# Side-chain recognition between a minibinder and a Streptomyces hydrolase

The target is a HAD family hydrolase from Streptomyces.

Target sequence: VRTPAAPVARPPAELLADAETVLFGFDGPLTRLFTAPSARAAALDLLSLVAEHRDPEDALAGRPPGDPDVAGRELFAHPLDVLRTFARDRLGPLLRDRLDELELRAVPDAPTTHHSVVLVRTLHAAGRRVGVVTDVCEQAVRRSLEAYRLPLAGVHGRDDDLRRLMPDPHCLLRALRPLGTPAATGVLIGSTLAELAAAKTVGLRFIGLARNPTAEQALIEAGCDATVSSLTPVLEAARSL

Starting minibinder: KISKKEALKKMDEAYDEMDKKLEEGSPDKKELKKEYKEYKKMIKEGGNPTKILFIFRIFVKVIAARQ

Predicted complex (target, then binder):
């Protein structure tokens, strides 16, 4: 019987063995900025802001939220779903500023993901360039990670242009360019369909952190190279470098 | 602004209209029902009826666009 708690499309060691660059998503792989309930609450906070400025008949202007392949099946489960929906709307900057505020407020109570700090240090000690790439505002990322003094080659937060939110590949390209390494020798450790889609577009390998079987199945169906239920097997792989 | 009673009525109408258009057993039908129950509960527990109805109507429009 296959071991259901040990996700294995490909082992992380195979993906990391010749990886010159390892990029981390922030919310999920490095910290738990939002839980499922708090992500939902943040999404509803943003929609309430839309309600203050829009008539419901005009709110979407024929623009549905993202494809389930990148946004997941639950509607507006995450505040990024709202930002993507209104990315071209004149309210976009207002919604972005509100989300920045919510993200910054979440930082003091957001624990790091188990093994994340030691994993970053282990990869760095093995000669790999390690960076962060995320659709979370950069100030929140830096504030969250400040105390750990991680040896990061770069930190790249949400783009000012909301049309560049993942699955748009722009943020990954921006993160890779200063490093000068081909995307094919890089790995993104992430957790979302949007990250996976962006990684596929640029040719990054992808290790998906999936905290439950539904999330794991979604990543597998979307063609994820490897899924893990925790960073433990990734750290084990890193220690073998 | 609308009353709690009027918001619940409009929400029931929007739900019923969309639900009958959705295929039995589909993921969107299940999701619509889940959100309908959640938002009705929010109104009954004292949430702002105008804002909650607005948000539910957005969900209905999203589901309609996915058809």
């Amino acid at each position: 019987v296959r071991t259901p708690a040990a996700p294995v499309a490909r082992p992380p060691a195979e993906l990391l063995a010749d990886a010159e660059t390892v990029l981390f998503g922030f919310d999920g792989p490095l910290t738990r900025l939002f839980t499922a309930p708090s992500a939902r609450a943040a999404a509803l906070d943003l929609l309430s802001l839309v309600a203050e400025h829009r008539d419901p008949e005009d709110a979407l202007a024929g623009r549905p939220p993202g494809d389930p392949d990148v946004a997941g099946r639950e509607l507006f489960a995450h505040p990024l779903d709202v930002l993507r929906t209104f990315a071209r709307d004149r309210l976009g900057p207002l919604l972005r500023d509100r989300l920045d505020e919510l993200e910054l407020r979440a930082v003091p109570d957001a624990p790091t993901t188990h093994h994340s700090v030691v994993l970053v240090r282990t990869l760095h000690a093995a000669g790999r360039r390690v960076g962060v790439v995320t659709d979370v505002c950069e100030q929140a990322v830096r504030r969250s990670l400040e105390a750990y003094r991680l040896p990061l080659a770069g930190v790249h937060g949400r783009d000012d242009d909301l049309r560049r939110l993942m699955p748009d590949p722009h943020c990954l390209l921006r993160a890779l360019r200063p490093l000068g390494t081909p995307a094919a020798t890089g790995v993104l450790i992430g957790s979302t369909l949007a990250e996976l889609a962006a990684a596929k577009t640029v040719g990054l390998r992808f290790i998906g952190l999936a905290r439950n079987p539904t999330a794991e199945q979604a990543l597998i169906e979307a063609g994820c190279d490897a899924t893990v239920s925790s960073l433990t097997p990734v750290l084990e792989a890193a220690r073998s470098l | 602004k609308i009353s709690k009673k009027e918001a619940l009525k409009k929400m029931d109408e929007a739900y019923d209209e969309m639900d009958k258009k959705l295929e039995e057993g589909s993921p969107d039908k299940k999701e619509l029902k889940k959100e309908y129950k959640e938002y009705k509960k929010m109104i009954k527990e004292g949430g702002n009826p105008t804002k909650i109805l607005f948000i539910f109507r957005i969900f209905v429009k999203v589901i309609a666009a996915r058809q």

Every complex described here is a computed model, and every binding outcome is a prediction drawn from such models rather than a measurement.

## The binder's second and third helices

Trial 1 makes E31Q in the binder's second helix, where Glu31 lies against the like-charged target Glu74 and hydrogen-bonds to the target's Leu75 backbone. Predicted affinity is essentially unchanged, and the starting design remains the running best. Gln31 removes the charge clash but loses the hydrogen bond, effects that may cancel.

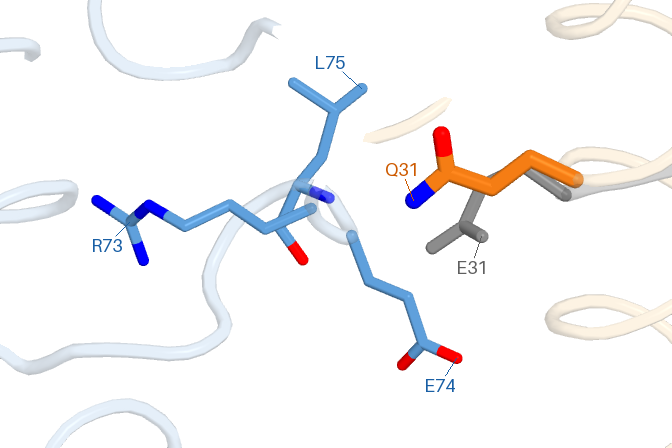
E31Q beside target Arg73, Glu74 and Leu75, with the old side chain gray, the new one orange and target residues blue. Each close-up shows one of several predicted models, with close polar atoms joined by dashes; only those that persist from model to model count as bonds in the text.

Trial 2 tests R57V in the third helix, where Arg57 rests on target Pro56. The variant ranks about level and is set aside. Val57 only grazes the proline, which suggests that the arginine's contact contributes little.

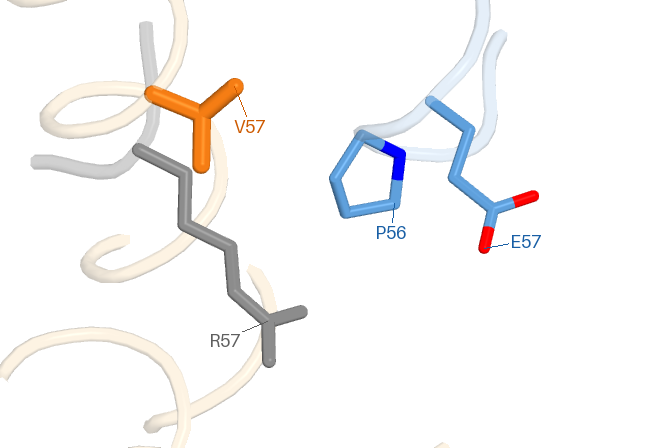
R57V near target Pro56 and Glu57.

Trial 3 combines E35H+F54Y. Binder Glu35 pairs with target Arg40 but sits near the target's acidic Glu74, while Phe54 covers a target patch from Val50 to Ala59. The pair is predicted to strengthen binding and becomes the running best. His35 trades the salt bridge and the repulsion for a hydrogen bond to the target's Leu75 backbone. Tyr54 keeps most of the ring contacts and hydrogen-bonds to the backbone of target Arg54. Either substitution could be responsible.

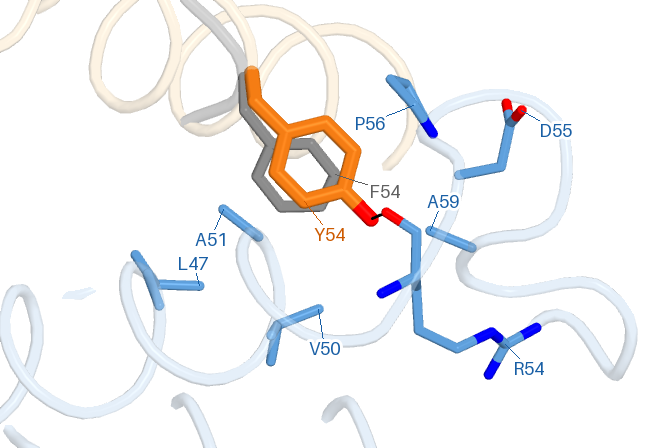
F54Y among target Val50, Ala51, Arg54, Asp55 and Pro56.

Trial 4 introduces R57N, replacing an arginine that now just brushes target Pro56. Predicted affinity decreases, and Arg57 stays. Asn57 finds no lasting partner, but since valine was tolerated earlier with little contact, the cause may be asparagine's weak preference for helices.

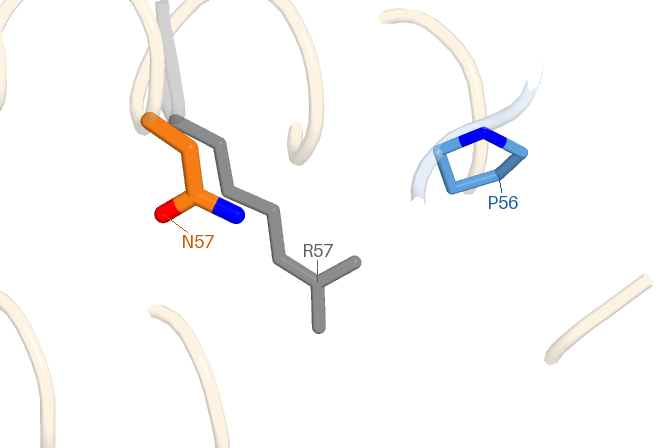
R57N near target Pro56.

In trial 5, F59Y adds a hydroxyl to a binder ring lying against target Leu75 and Phe76. The design ranks worse and is dropped. Tyr59 loses touch with Phe76, and binder Tyr39 loses its hydrogen bond to target Arg40. In this setting the hydroxyl may displace the ring.

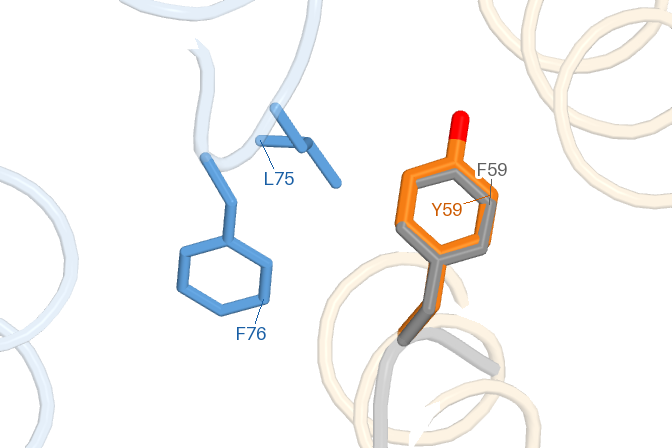
F59Y beside target Leu75 and Phe76.

Trial 6, H35V, removes the histidine bonded to the target's Leu75 backbone. Binding is predicted to be much the same, and His35 is retained. Val35 makes no persistent contact, so that hydrogen bond appears dispensable.

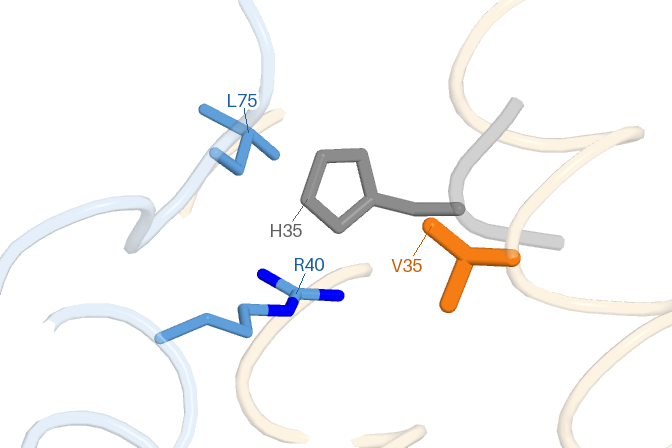
H35V near target Arg40 and Leu75.

Trial 7 applies E31Q to the running best, whose Glu31 touches target Glu74 and bonds to the Leu75 backbone. Predicted affinity holds steady, so Glu31 stays. Glutamine reproduces both interactions, implying that the charge matters little.

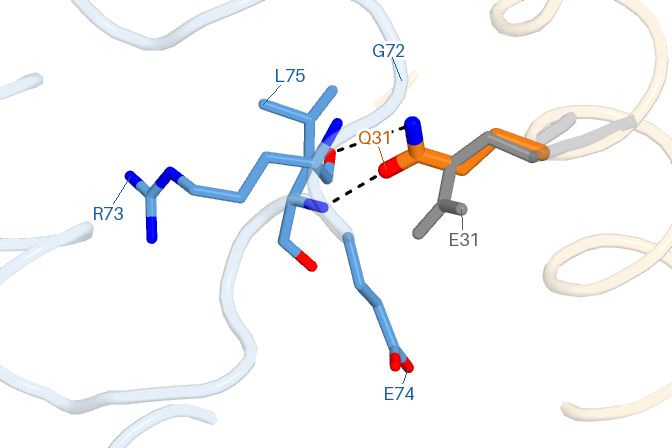
E31Q alongside target Gly72, Arg73, Glu74 and Leu75.

## The third helix and the target's nonpolar surface

Trial 8 makes I55H, where binder Ile55 meets Leu47 on a target helix. The variant is predicted to bind far more weakly and is discarded. It cannot be placed reliably on the target, plausibly because a flat, polar imidazole is a poor partner for leucine.

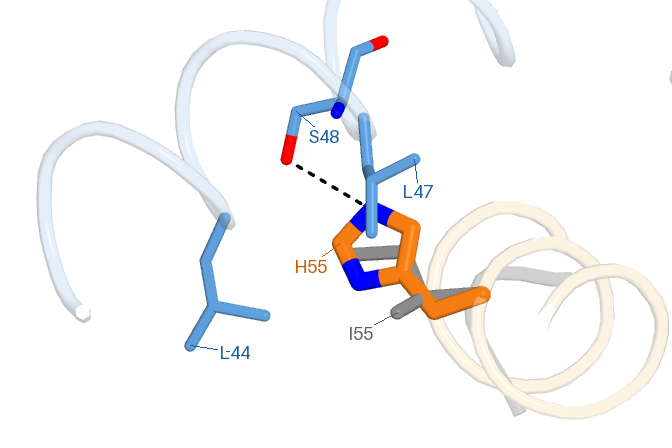
I55H near target Leu44, Leu47 and Ser48.

Trial 9 joins R57N+I58L. Binder Arg57 skims target Pro56, and Ile58 contacts target Val50 and Phe76. The combination ranks worse and is not kept. Its binding geometry is uncertain, so the leucine's effect cannot be read apart from that of the asparagine, already unfavorable alone.

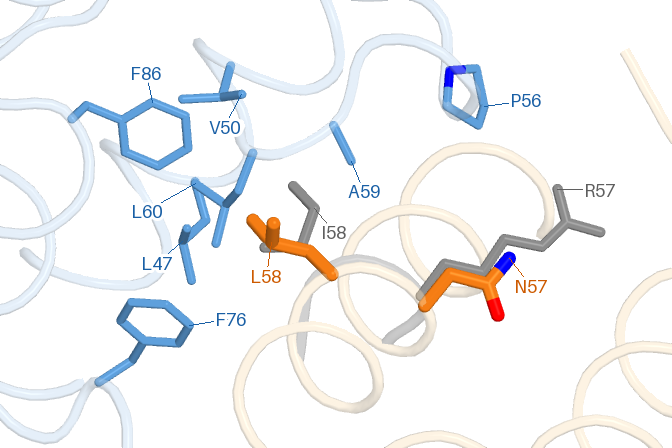
R57N+I58L among target Val50, Pro56, Leu60, Phe76 and Phe86.

Trial 10 tests I2Y+R57N+I58L+F59Y. Ile2, in a loop at the binder's N-terminus, has no regular target partner. Arg57 skims target Pro56, Ile58 touches target Val50 and Phe76, and Phe59 touches target Leu75 and Phe76. Predicted affinity increases, making this the running best.

Tyr2 lies on target Pro56 and hydrogen-bonds to target Glu57, while Asn57 bonds to the Pro56 backbone and touches target Leu60. Leu58 reaches target Phe76 and Phe86, and Tyr59 keeps both of phenylalanine's partners. The second helix loses its salt bridges to target Arg40 and Glu74. Tyr2 may settle a pose that suits the previously unfavorable substitutions, but it is never tested alone.

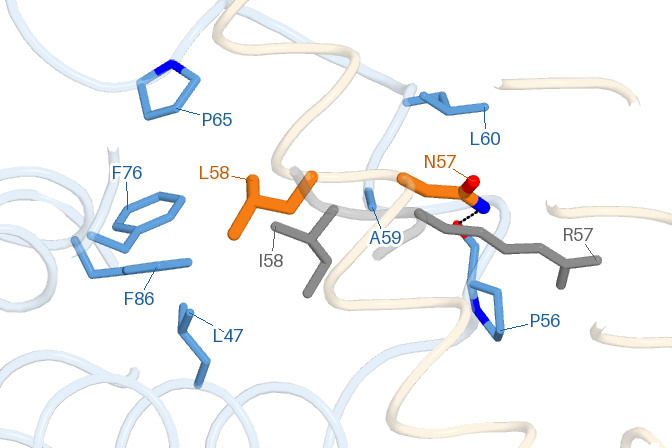
R57N and I58L among target Pro56, Leu60, Phe76 and Phe86.

Trial 11 makes K51F, replacing a binder lysine that lies along target Ala51 and forms a salt bridge with target Glu52. This is predicted to weaken binding sharply, and Lys51 stays. No dependable complex emerges. A rigid, uncharged ring cannot pair with glutamate, which probably contributes.

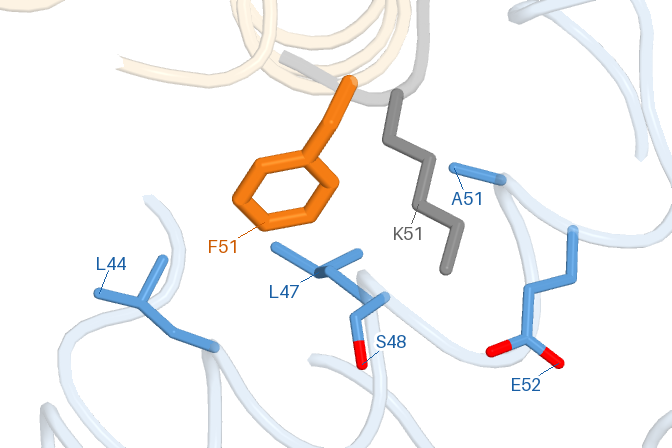
K51F near target Ser48, Ala51 and Glu52.

## Around the target's long loop

Trial 12 introduces V62M, where binder Val62 contacts Leu75 and Phe76 in a long target loop. The design is predicted to bind much more tightly and becomes the running best. Met62 keeps both partners and extends to target Thr85, while binder Lys61 gains a hydrogen bond to the target's Arg63 backbone. The longer, flexible side chain probably fills space that valine leaves empty.

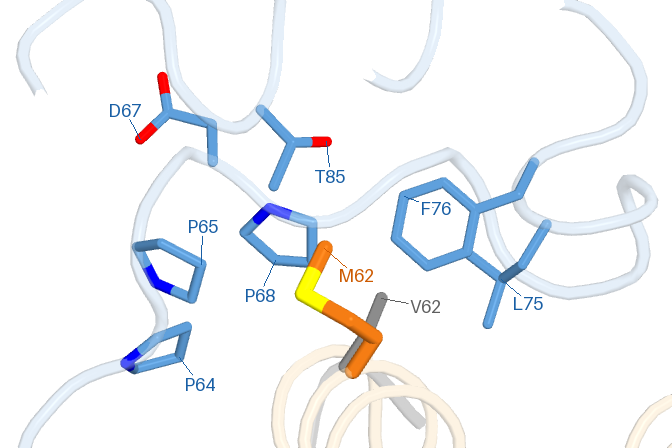
V62M beside target Pro65, Leu75, Phe76 and Thr85.

Trial 13 combines N48D+N57L+K61S+M62V. Binder Asn48, in a loop, has no stable target contact, and Asn57 engages target Pro56 and Leu60. Lys61 bonds to the target backbone from Ala61 to Arg63, and Met62 touches target Leu75, Phe76 and Thr85. The set ranks worse and is dropped.

Asp48 still has no partner, Leu57 gives up the hydrogen bond to Pro56, and the short Ser61 bonds to the backbone of target Ala59 instead. Val62 no longer reaches Thr85. Undoing the methionine is a likely cost, though the other substitutions may share the blame.

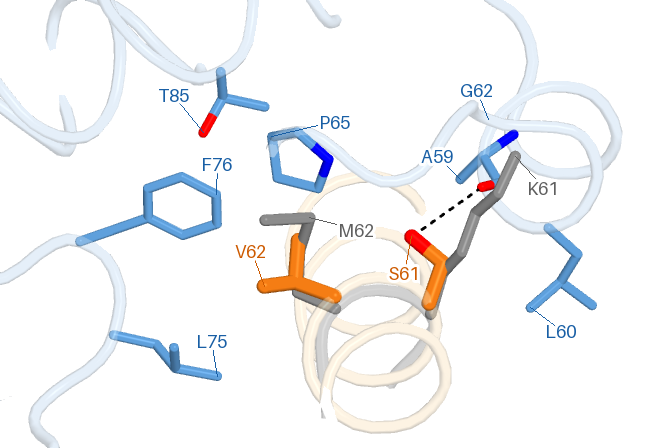
K61S and M62V near target Ala59, Leu60, Leu75, Phe76 and Thr85.

Trial 14 pairs L58Y+Y59R. Binder Leu58 nestles among target Pro65, Phe76 and Phe86, and Tyr59 leans on target Leu75. Predicted affinity decreases steeply, so neither is kept. The models give no trustworthy placement. Tyrosine may crowd the leucine's site, or arginine may bring charge onto a nonpolar surface.

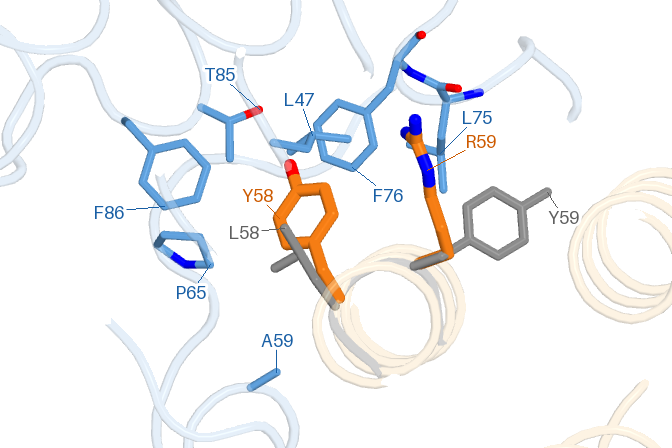
L58Y+Y59R laid onto the earlier design's pose, near target Pro65, Leu75, Phe76 and Phe86.

## The edges of the interface and its nonpolar center

Trial 15 makes Y39F in the second helix, where Tyr39 now lacks a consistent target contact. The substitution is predicted to strengthen binding and joins the running best. Phe39 settles against target Leu44, binder His35 hydrogen-bonds to target Arg40, and binder Lys34 regains its salt bridge with target Glu74. Shedding an unused hydroxyl probably lets the ring approach the leucine.

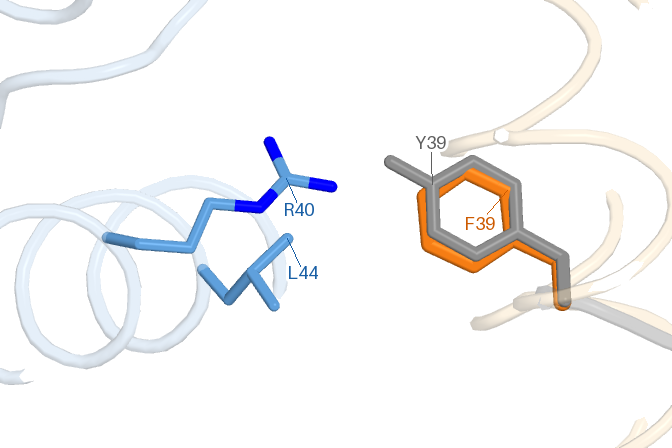
Y39F near target Arg40 and Leu44.

Trial 16 tests P27A+E31K+Y54H+I55F. Binder Pro27 touches target Gly72, Glu31 engages target Glu74 and Leu75, Tyr54 covers the patch around target Pro56, and Ile55 meets target Leu47. The variant ranks far worse and is discarded. With no credible pose, no single cause can be assigned, although this and I55H both hint that position 55 tolerates rings poorly.

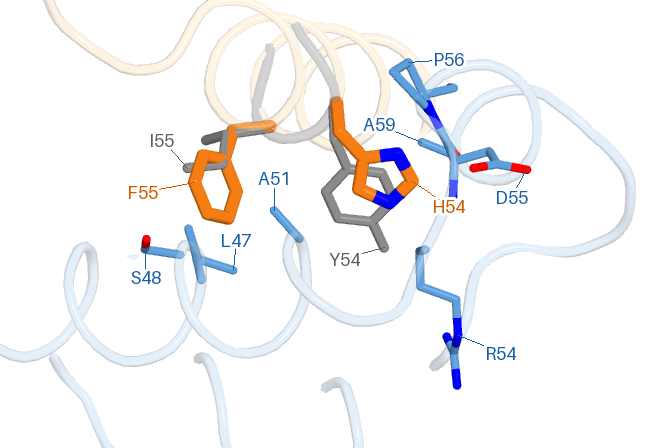
Y54H and I55F laid onto the earlier design's pose, near target Leu47, Ala51, Arg54 and Pro56.

Trial 17 combines K51R+A65V. Binder Lys51 touches target Ala51 and pairs with Glu52, while Ala65 sits against target Pro64 and Pro68. The design is predicted to bind far more weakly and is not adopted. Both new residues keep their predecessors' contacts, but binder Glu31 lets go of target Glu74 and Leu75. Extra bulk may shift the binder, though the contacts do not explain so large a loss.

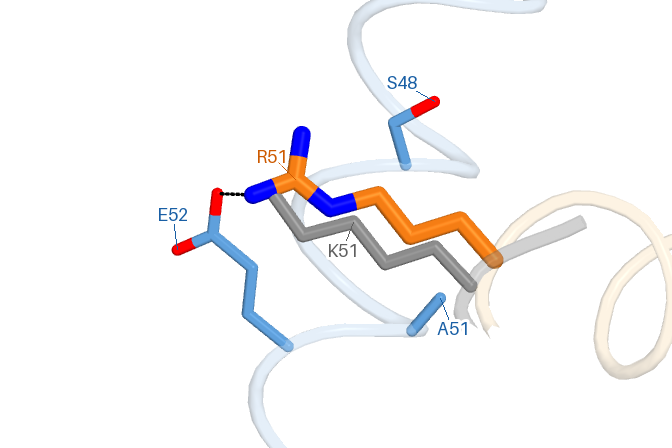
K51R beside target Ser48, Ala51 and Glu52.

## What the target wants from a binder

The best design overall comes from trial 15 and carries I2Y+E35H+Y39F+F54Y+R57N+I58L+F59Y+V62M. It ranks far better than the start, and its interface is modeled with confidence.

Final minibinder: KYSKKEALKKMDEAYDEMDKKLEEGSPDKKELKKHYKEFKKMIKEGGNPTKILYIFNLYVKMIAARQ

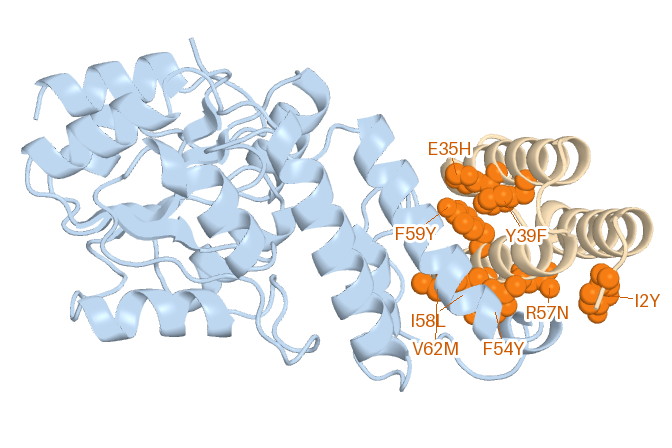
The whole final complex, with the target pale blue, the binder pale orange and side chains that differ from the start shown as orange spheres.

The predictions favor a largely nonpolar face on the binder's third helix. That means aliphatic Ile55 against target Leu47, Leu58 against target Phe76 and Phe86, and aromatic rings at 54 and 59 for target Pro56 and Leu75, respectively. The clearest single gains come from a long, flexible Met62 reaching target Thr85 and a hydroxyl-free Phe39 meeting target Leu44.

Around this core, the models favor keeping Lys51 for target Glu52 and Lys61 for the target's loop backbone. Binder positions 31 and 35 are more forgiving, tolerating glutamine and valine, respectively. Asn57, Leu58 and Tyr59 are favored only as a set with Tyr2.

The predictions argue against histidine at 55 and phenylalanine at 51. On evidence from combined substitutions only, they also discourage tyrosine at 58 with arginine at 59, and enlarging positions 51 and 65 together.